# Nanobody design against a Streptomyces DUF3846 domain-containing protein

Target sequence: MPAAAFALILHPDASFRVIEWPRTGNTLSILYREIDCTSITVVDLSPEVSMWLDDEGILKNSPVNFPALQLYALTAPVHQTYHGTTVFTGGPDARGDTKGLTLDNCQALLKLVGIDVPTIPDPRTN

Starting nanobody (VHH), numbered sequentially like the target rather than by an antibody scheme: QVQLQESGGGLVQPGGSLRLSCAASGFTFSIKYMGWFRQAPGKEREFVAASVVLLGLTNYADSVKGRFTISTDNAKNTVYLQMNSLNSGDTAVYYCAASTRYAPSMELIGEYEYWGQGTQVTVSS

In silico complex, binder last:
């Protein structure tokens, strides 16, 4: 079984990073650090994929994250914009904790927004 | 080489519900999208609903939003279509479809490489 131990960071300029997502510990601190915000919100794109972002991004005039909008638009008409850095994780587990993504999940998300990455290096190795 | 087999069609009264199933076999690990299209007599085959298998992202035709729900059981390589609040406009042959490529949209019929034989859904009073 591929490990669901990752999160995908997707920036407004379409740059990205894949990071470790721990099974235990304070994952919320990772979100605050990577999004660089003090108030966070979540958009559940599916039971398997959640998108995290700055709840105050519009108020701060953060740039629109068009790749994140593109992912949302696969599922529903766009009624609002999403701003700033976004982090993608898995959905909640049976205990309500946020699951990670597999590397295949991260690659699929990137391919859906037109970022063709043949192999995503495991961030736990070099 | 993917084979798709639909089941669950039938006759139902307006306002009723029906659940379609589509089981995939063969090289199922290659499947990226699974979805449903339908074709009423004299009309073109039209998009109903689809899901990105690995991610569970879903899309629905406007005419079925809120009434139909697509879901997957990845362990069984099966996609389901729960159809509620059926009306006469839902009468059609329903086709299961699968794609092995990621594409910028799920509703385009040309993106789907594999098709089932279809199952008839008839909504009549």
């Amino acid at each position: 079984m591929p490990a669901a131990a990752f999160a995908l960071i997707l920036h407004p300029d379409a740059s990205f990073r894949v990071i470790e997502w721990p099974r235990t510990g304070n994952t919320l601190s990772i979100l605050y650090r990577e999004i660089d915000c003090t108030s966070i919100t979540v958009v559940d794109l599916s039971p398997e994929v959640s998108m995290w972002l700055d709840d105050e991004g519009i108020l701060k005039n953060s740039p629109v994250n068009f790749p994140a909008l593109q992912l949302y638009a696969l599922t529903a008409p766009v009624h609002q914009t999403y701003h700033g850095t976004t982090v993608f994780t898995g959905g909640p587990d049976a205990r309500g904790d946020t699951k990670g993504l597999t590397l295949d999940n991260c690659q699929a998300l990137l391919k859906l927004v037109g970022i063709d990455v043949p192999t995503i290096p495991d961030p736990r190795t070099n | 080489q993917v084979q798709l087999q639909e089941s669950g069609g039938g006759l139902v009264q307006p306002g009723g519900s029906l659940r379609l199933s589509c089981a995939a076999s063969g090289f199922t690990f290659s499947i990226k999208y699974m979805g449903w299209f339908r074709q009423a007599p004299g009309k073109e085959r039209e998009f109903v609903a689809a899901s990105v298998v690995l991610l569970g992202l879903t899309n629905y035709a406007d005419s079925v939003k809120g009434r139909f729900t697509i879901s997957t059981d990845n362990a069984k390589n099966t996609v389901y279509l729960q159809m509620n609040s059926l009306n006469s406009g839902d009468t059609a042959v329903y086709y299961c479809a699968a794609s092995t490529r990621y594409a910028p949209s799920m509703e385009l019929i040309g993106e789907y490489e594999y098709w089932g034989q279809g199952t008839q859904v008839t909504v009549s009073s």

Every structure and every effect on binding described here was predicted by computation, not measured.

## 1. L55H + Y102V

Computed binding went down sharply with L55H + Y102V. In the starting design, which was the first reference, CDR2 residue L55 made a backbone hydrogen bond to target S46 and nestled among target V49, N105, A108 and L109. Y102, in CDR3, lay against the target's helical residues A108, K111 and L112.

The mutant could not be placed reliably on the target. Histidine is more polar than leucine and valine is much shorter than tyrosine, so either substitution could have spoiled the packing.

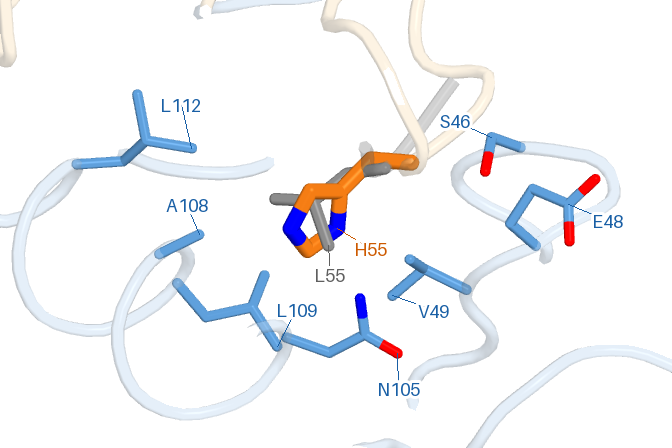
L55H laid onto the earlier design's pose near target S46, V49, N105, A108 and L109, with the old side chain gray, the new one orange and target residues blue. Throughout, dashed lines are the polar contacts of just the one model drawn; some don't hold up in repeat predictions, and the text doesn't count them.

## 2. L57I + M106P

L57I + M106P also sent computed binding far down. Binder L57 (CDR2) had rested on target L45 and T75, and binder M106 (CDR3) on target L74. No dependable pose emerged for the mutant. Isoleucine moves the side-chain branch next to the backbone, while proline shortens the side chain and constrains the loop. This mutant alone could not separate those effects.

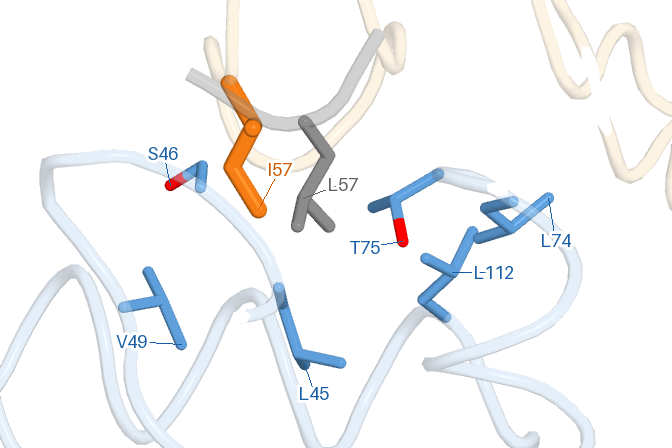
L57I with target L45, S46, V49, L74, T75 and L112.

## 3. E107R

With E107R, computed binding went up. Neither the glutamate nor the arginine at this CDR3 position kept a steady contact with the target, so contacts did not explain the gain. Reversing the charge may have changed the loop's conformation or its longer-range electrostatics. The mutant became the reference.

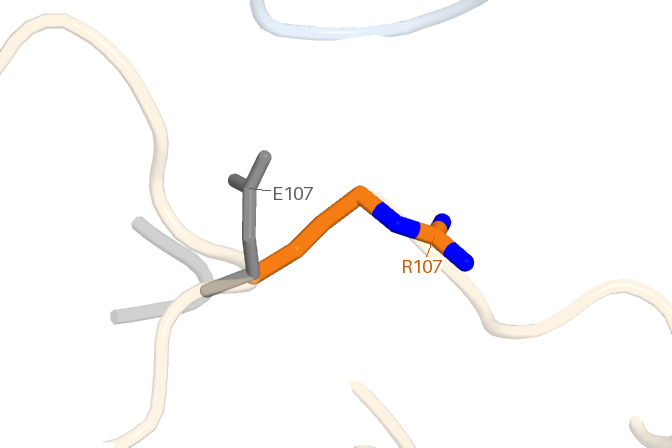
E107R, with no target residue close enough to be drawn.

## 4. L57I

L57I on its own left computed binding about level, and it was not kept. The isoleucine still met target L45 but leaned on target L74 instead of T75. The site apparently accepted another aliphatic side chain of the same size. This made M106P the likelier cause of the drop in mutant 2, although proline was never tried alone and the reference now carried E107R.

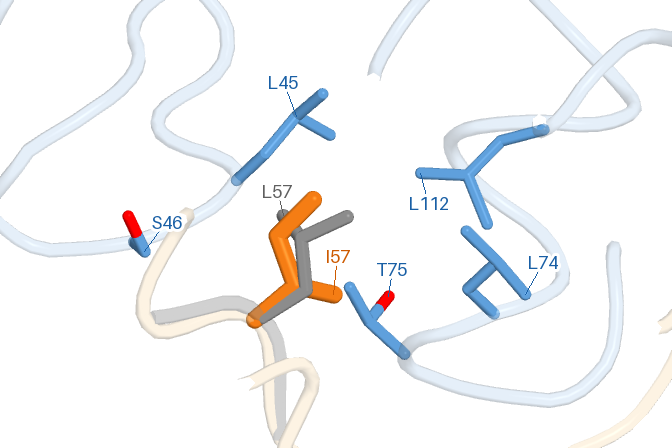
L57I beside target L45, S46, L74, T75 and L112.

## 5. L54T

Computed binding went down with L54T. In the reference, CDR2 residue L54 lay against target D104, whereas the threonine only grazed target E48 and N105. A small polar residue might seem a natural neighbor for an aspartate, but this one probably lacked the reach and shape to replace the leucine's packing.

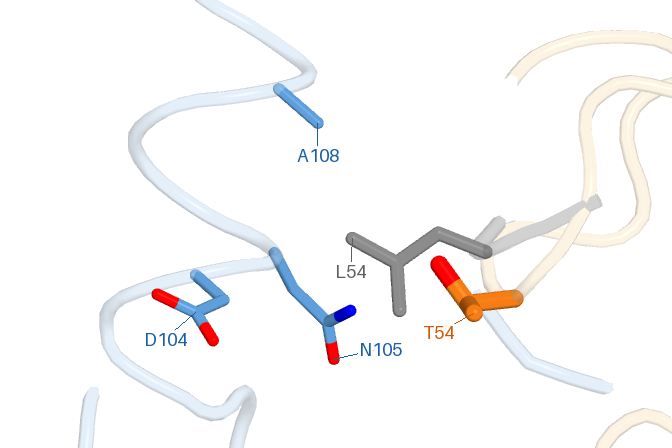
L54T near target D104, N105 and A108.

## 6. L54R

L54R likewise took computed binding down. Although target D104 and E48 were both potential salt-bridge partners, the arginine gave up the packing on D104 and merely brushed E48. With a shorter and a longer polar replacement both losing the same contact, leucine's nonpolar shape seemed to matter more here than charge pairing.

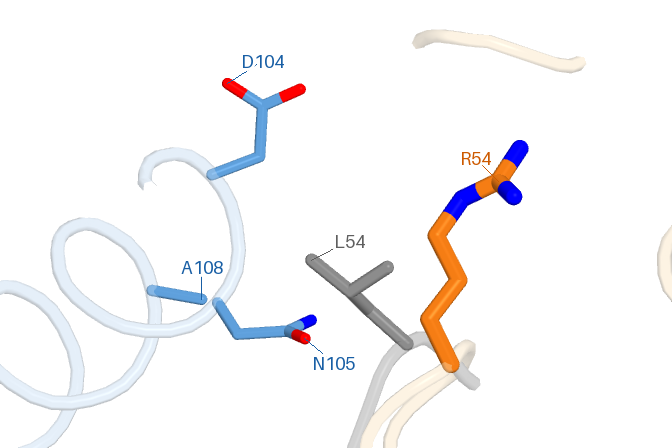
L54R near target D104, N105 and A108.

## 7. L55F

After L55F, computed binding was far down. The leucine had occupied the space between target V49 and the helix bearing N105, A108 and L109, and the phenylalanine mutant had no trustworthy placement. Since phenylalanine is also hydrophobic, the likely problem was fit: a rigid ring may have been too broad for this site. Histidine would have posed a similar problem in mutant 1, though it was not isolated there.

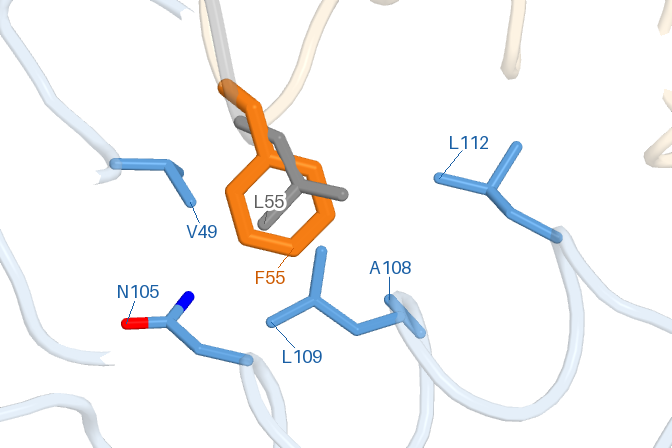
L55F among target V49, N105, A108, L109 and L112.

## 8. Y33V

Y33V moved computed binding up. The CDR1 tyrosine had touched target L112, while the valine had no lasting contact with the target, so the gain came despite a lost contact. One possibility was that removing the bulky ring let neighboring binder residues settle better around target L112. Y33V joined E107R in the reference.

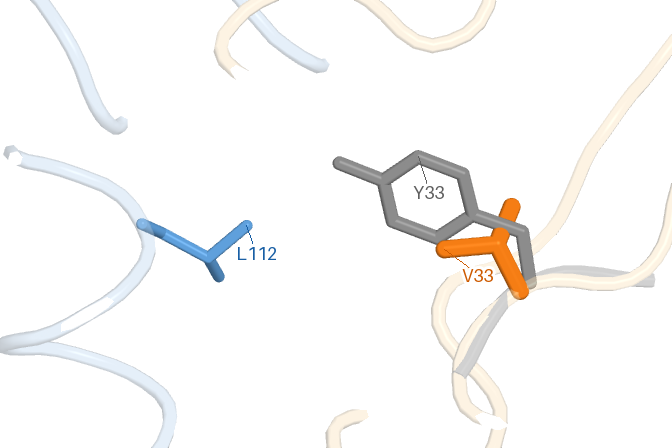
Y33V with target L112.

## 9. A103I + P104S

Computed binding went up again with A103I + P104S, both in CDR3. Binder position 103 made only glancing contact with target L74 and L112 before and after, as did binder position 104 with target L74.

These contacts offered no explanation. Isoleucine adds nonpolar bulk and serine frees the backbone from the proline ring, but neither substitution was tried alone, so the credit belonged to the pair. Both were carried forward.

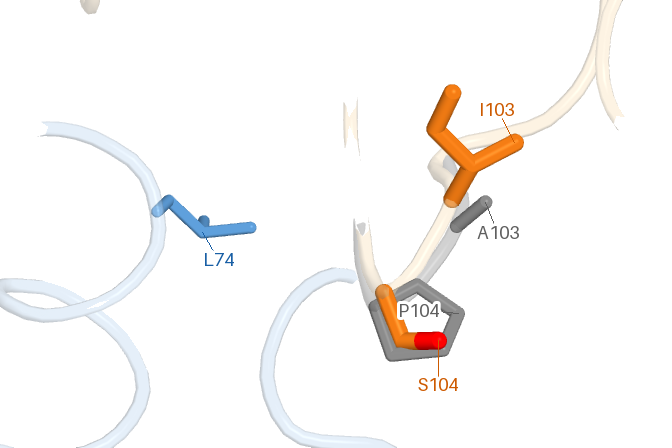
A103I + P104S with target L74.

## 10. T58Y

T58Y drove computed binding steeply down. CDR2 residue T58 had only skimmed target L74 and T75. The tyrosine did the same and also brushed target P47, a change too small to account for the loss. Position 58 lies between binder L57 and N59, both in firm contact with the target, so a large ring may have strained that stretch.

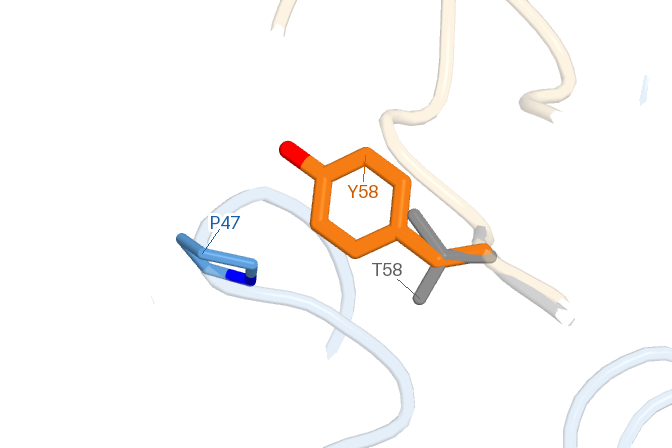
T58Y near target P47.

## 11. L54R + T58Y

Combining L54R + T58Y left computed binding far down. The reference's L54 packing on target D104 and light T58 contacts with target L74 and T75 gave way to a complex with no well-defined arrangement. Each substitution had been unfavorable alone, and there was no sign that one compensated for the other.

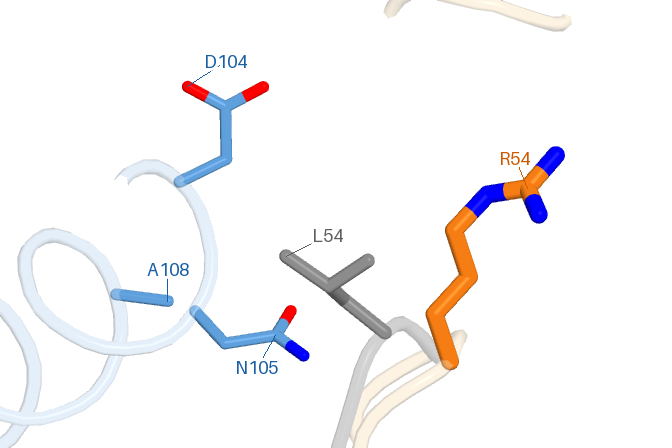
L54R near target D104, N105 and A108.

## 12. G56L + Y102G

For G56L + Y102G, computed binding went down by a wide margin. G56, in CDR2, had sat lightly against target S46 and P47, while binder Y102 had covered target A108, K111 and L112. The mutant's position on the target was uncertain.

Glycine at 102 removed the whole side chain. Leucine at 56 may have crowded the target or disfavored a turn that glycine adopts easily. The loss could not be assigned to either one.

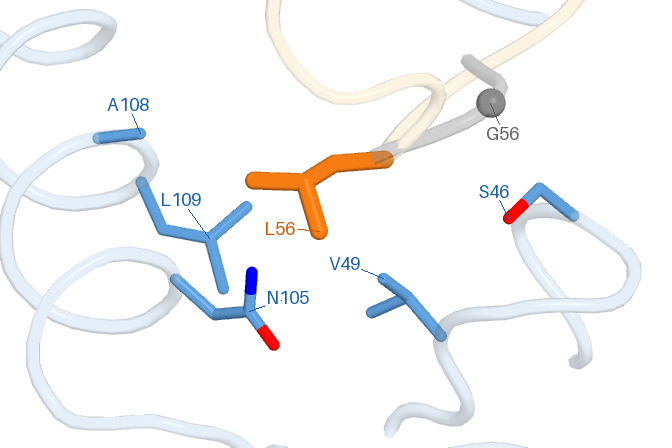
G56L among target S46, V49, N105, A108 and L109.

## 13. N59T

N59T brought computed binding down. CDR2 residue N59 had both hydrogen-bonded to the backbone of target L74 and packed against that residue. The threonine kept only faint contact with target L74 and T75. Its hydroxyl can form hydrogen bonds, but it probably did not extend far enough to stand in for the asparagine amide.

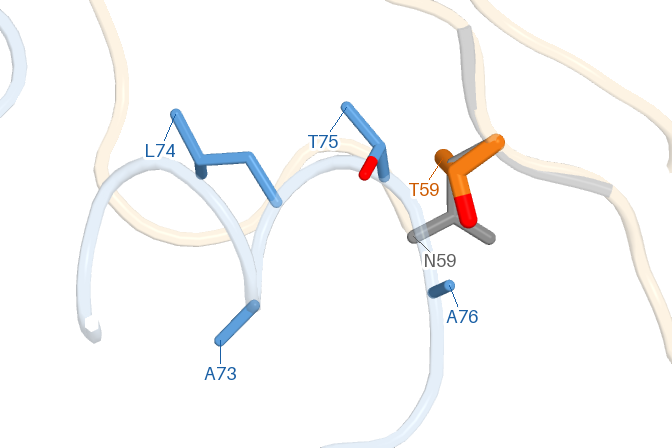
N59T beside target A73, L74, T75 and A76.

## 14. Y102F

Computed binding went sharply down with Y102F, which removed only a hydroxyl. The phenylalanine still lay on target A108, K111 and L112, but CDR2 residue V52 lost the contact it made with target L112 in the reference. The tyrosine had shown no hydrogen bond to the target, so its hydroxyl may have acted indirectly, helping to hold the binder's loops in place.

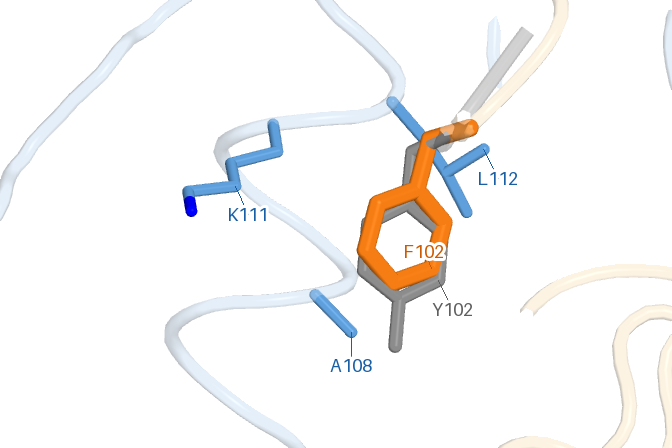
Y102F against target A108, K111 and L112.

## 15. Y102L

With Y102L, too, computed binding went far down. The leucine retained contact with target A108 and K111 but not L112, and binder V52 again came away from target L112. Nonpolar bulk alone appeared insufficient at position 102, whether aromatic or aliphatic.

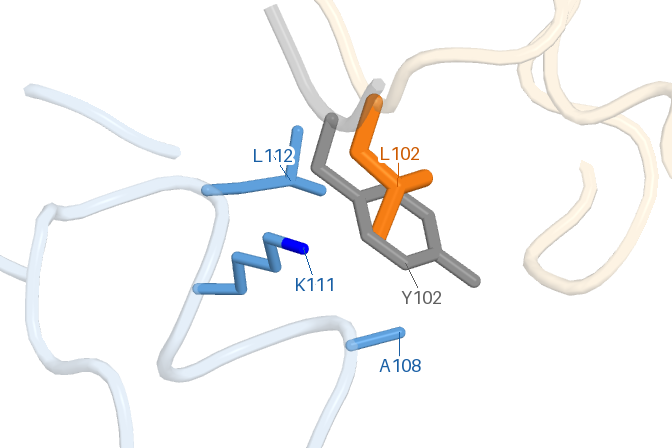
Y102L against target A108, K111 and L112.

## 16. V52I + N59K

V52I + N59K pushed computed binding heavily down. Binder I52 still contacted target L112, as the valine had. Binder K59 lay against target T75, having lost the asparagine's packing and hydrogen bond at target L74. Because N59T had also lost that bond and fared worse, N59K was the stronger suspect, but the extra bulk of V52I could not be ruled out.

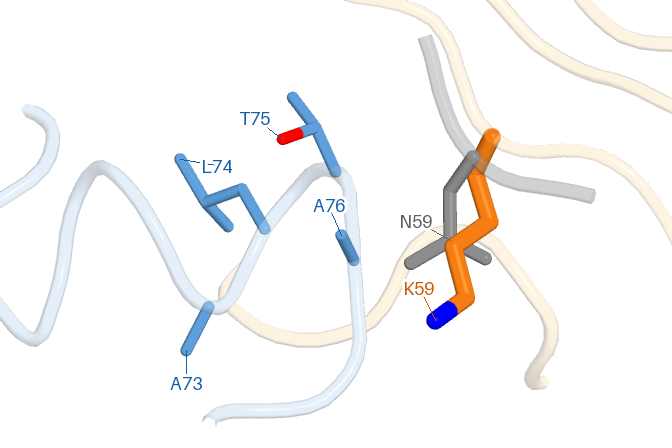
N59K beside target A73, L74, T75 and A76.

## 17. Y102H

Y102H was followed by a large move down in computed binding. The histidine gained a hydrogen bond to the backbone of target K111 and stayed against target L112, but it gave up the tyrosine's packing on target A108 and K111.

Binder V52 lost target L112 as well, just as it had with phenylalanine and leucine at 102. That shared loss suggested that tyrosine supported the neighboring CDR2 contact, a role the new hydrogen bond did not replace.

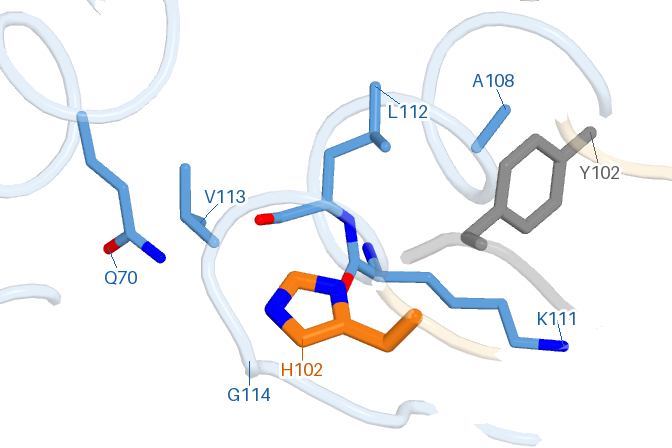
Y102H near target A108, K111, L112, V113 and G114.

## 18. L57Q

Computed binding went a long way down with L57Q. The leucine had lain on target L45 and T75, and the glutamine mutant yielded no convincing pose. Given that isoleucine had been tolerated, the likely cause was placing a polar amide against a largely nonpolar patch.

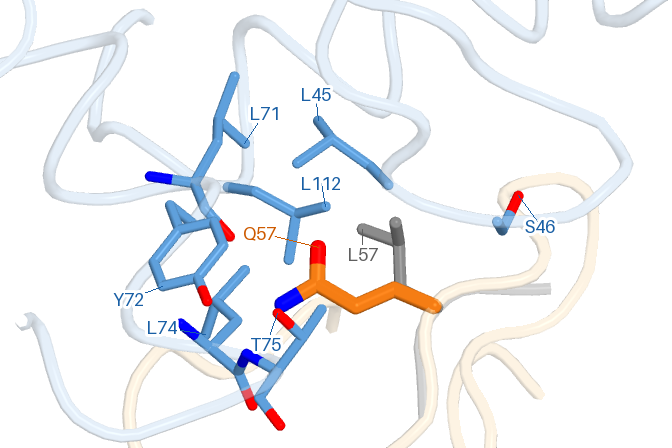
L57Q laid onto the earlier design's pose near target L45, L71, Y72, L74, T75 and L112.

## The best design and what the target wants

Mutant 9 was the best design overall. It carried Y33V + A103I + P104S + E107R, its computed binding was far up on the starting design, and its interface was predicted with confidence.

Final sequence: QVQLQESGGGLVQPGGSLRLSCAASGFTFSIKVMGWFRQAPGKEREFVAASVVLLGLTNYADSVKGRFTISTDNAKNTVYLQMNSLNSGDTAVYYCAASTRYISSMRLIGEYEYWGQGTQVTVSS

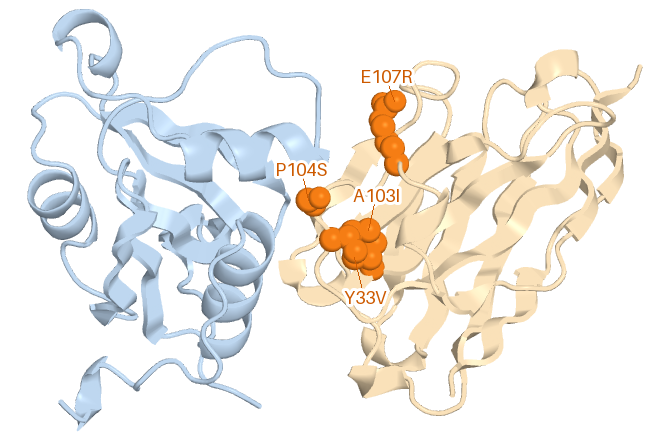
The whole final complex, with the target pale blue, the binder pale orange and the side chains that differ from the start as orange spheres.

The predictions favored a mostly nonpolar interface carried by CDR2. They preferred leucine at binder 55, between target V49 and the N105–L109 helical stretch, with its backbone hydrogen bond to target S46. They also favored leucine at 54 against target D104, leucine or isoleucine at 57 against target L45, and asparagine at 59 to bond with the backbone of target L74.

In CDR3, they favored tyrosine specifically at 102, covering target A108, K111 and L112 and accompanied by binder V52 on target L112. Binder M106 supplied further nonpolar contact with target L74, though it was never varied alone.

The predictions disfavored polar replacements at 54 and 57, aromatic rings at 55 and 58, and any tested exchange of N59 or Y102. G56L and M106P also merited caution, on the weaker evidence of double mutants. The predicted gains came from leaving the main contacts intact and changing their surroundings: a small valine at 33, arginine at 107, and the isoleucine–serine pair at 103 and 104.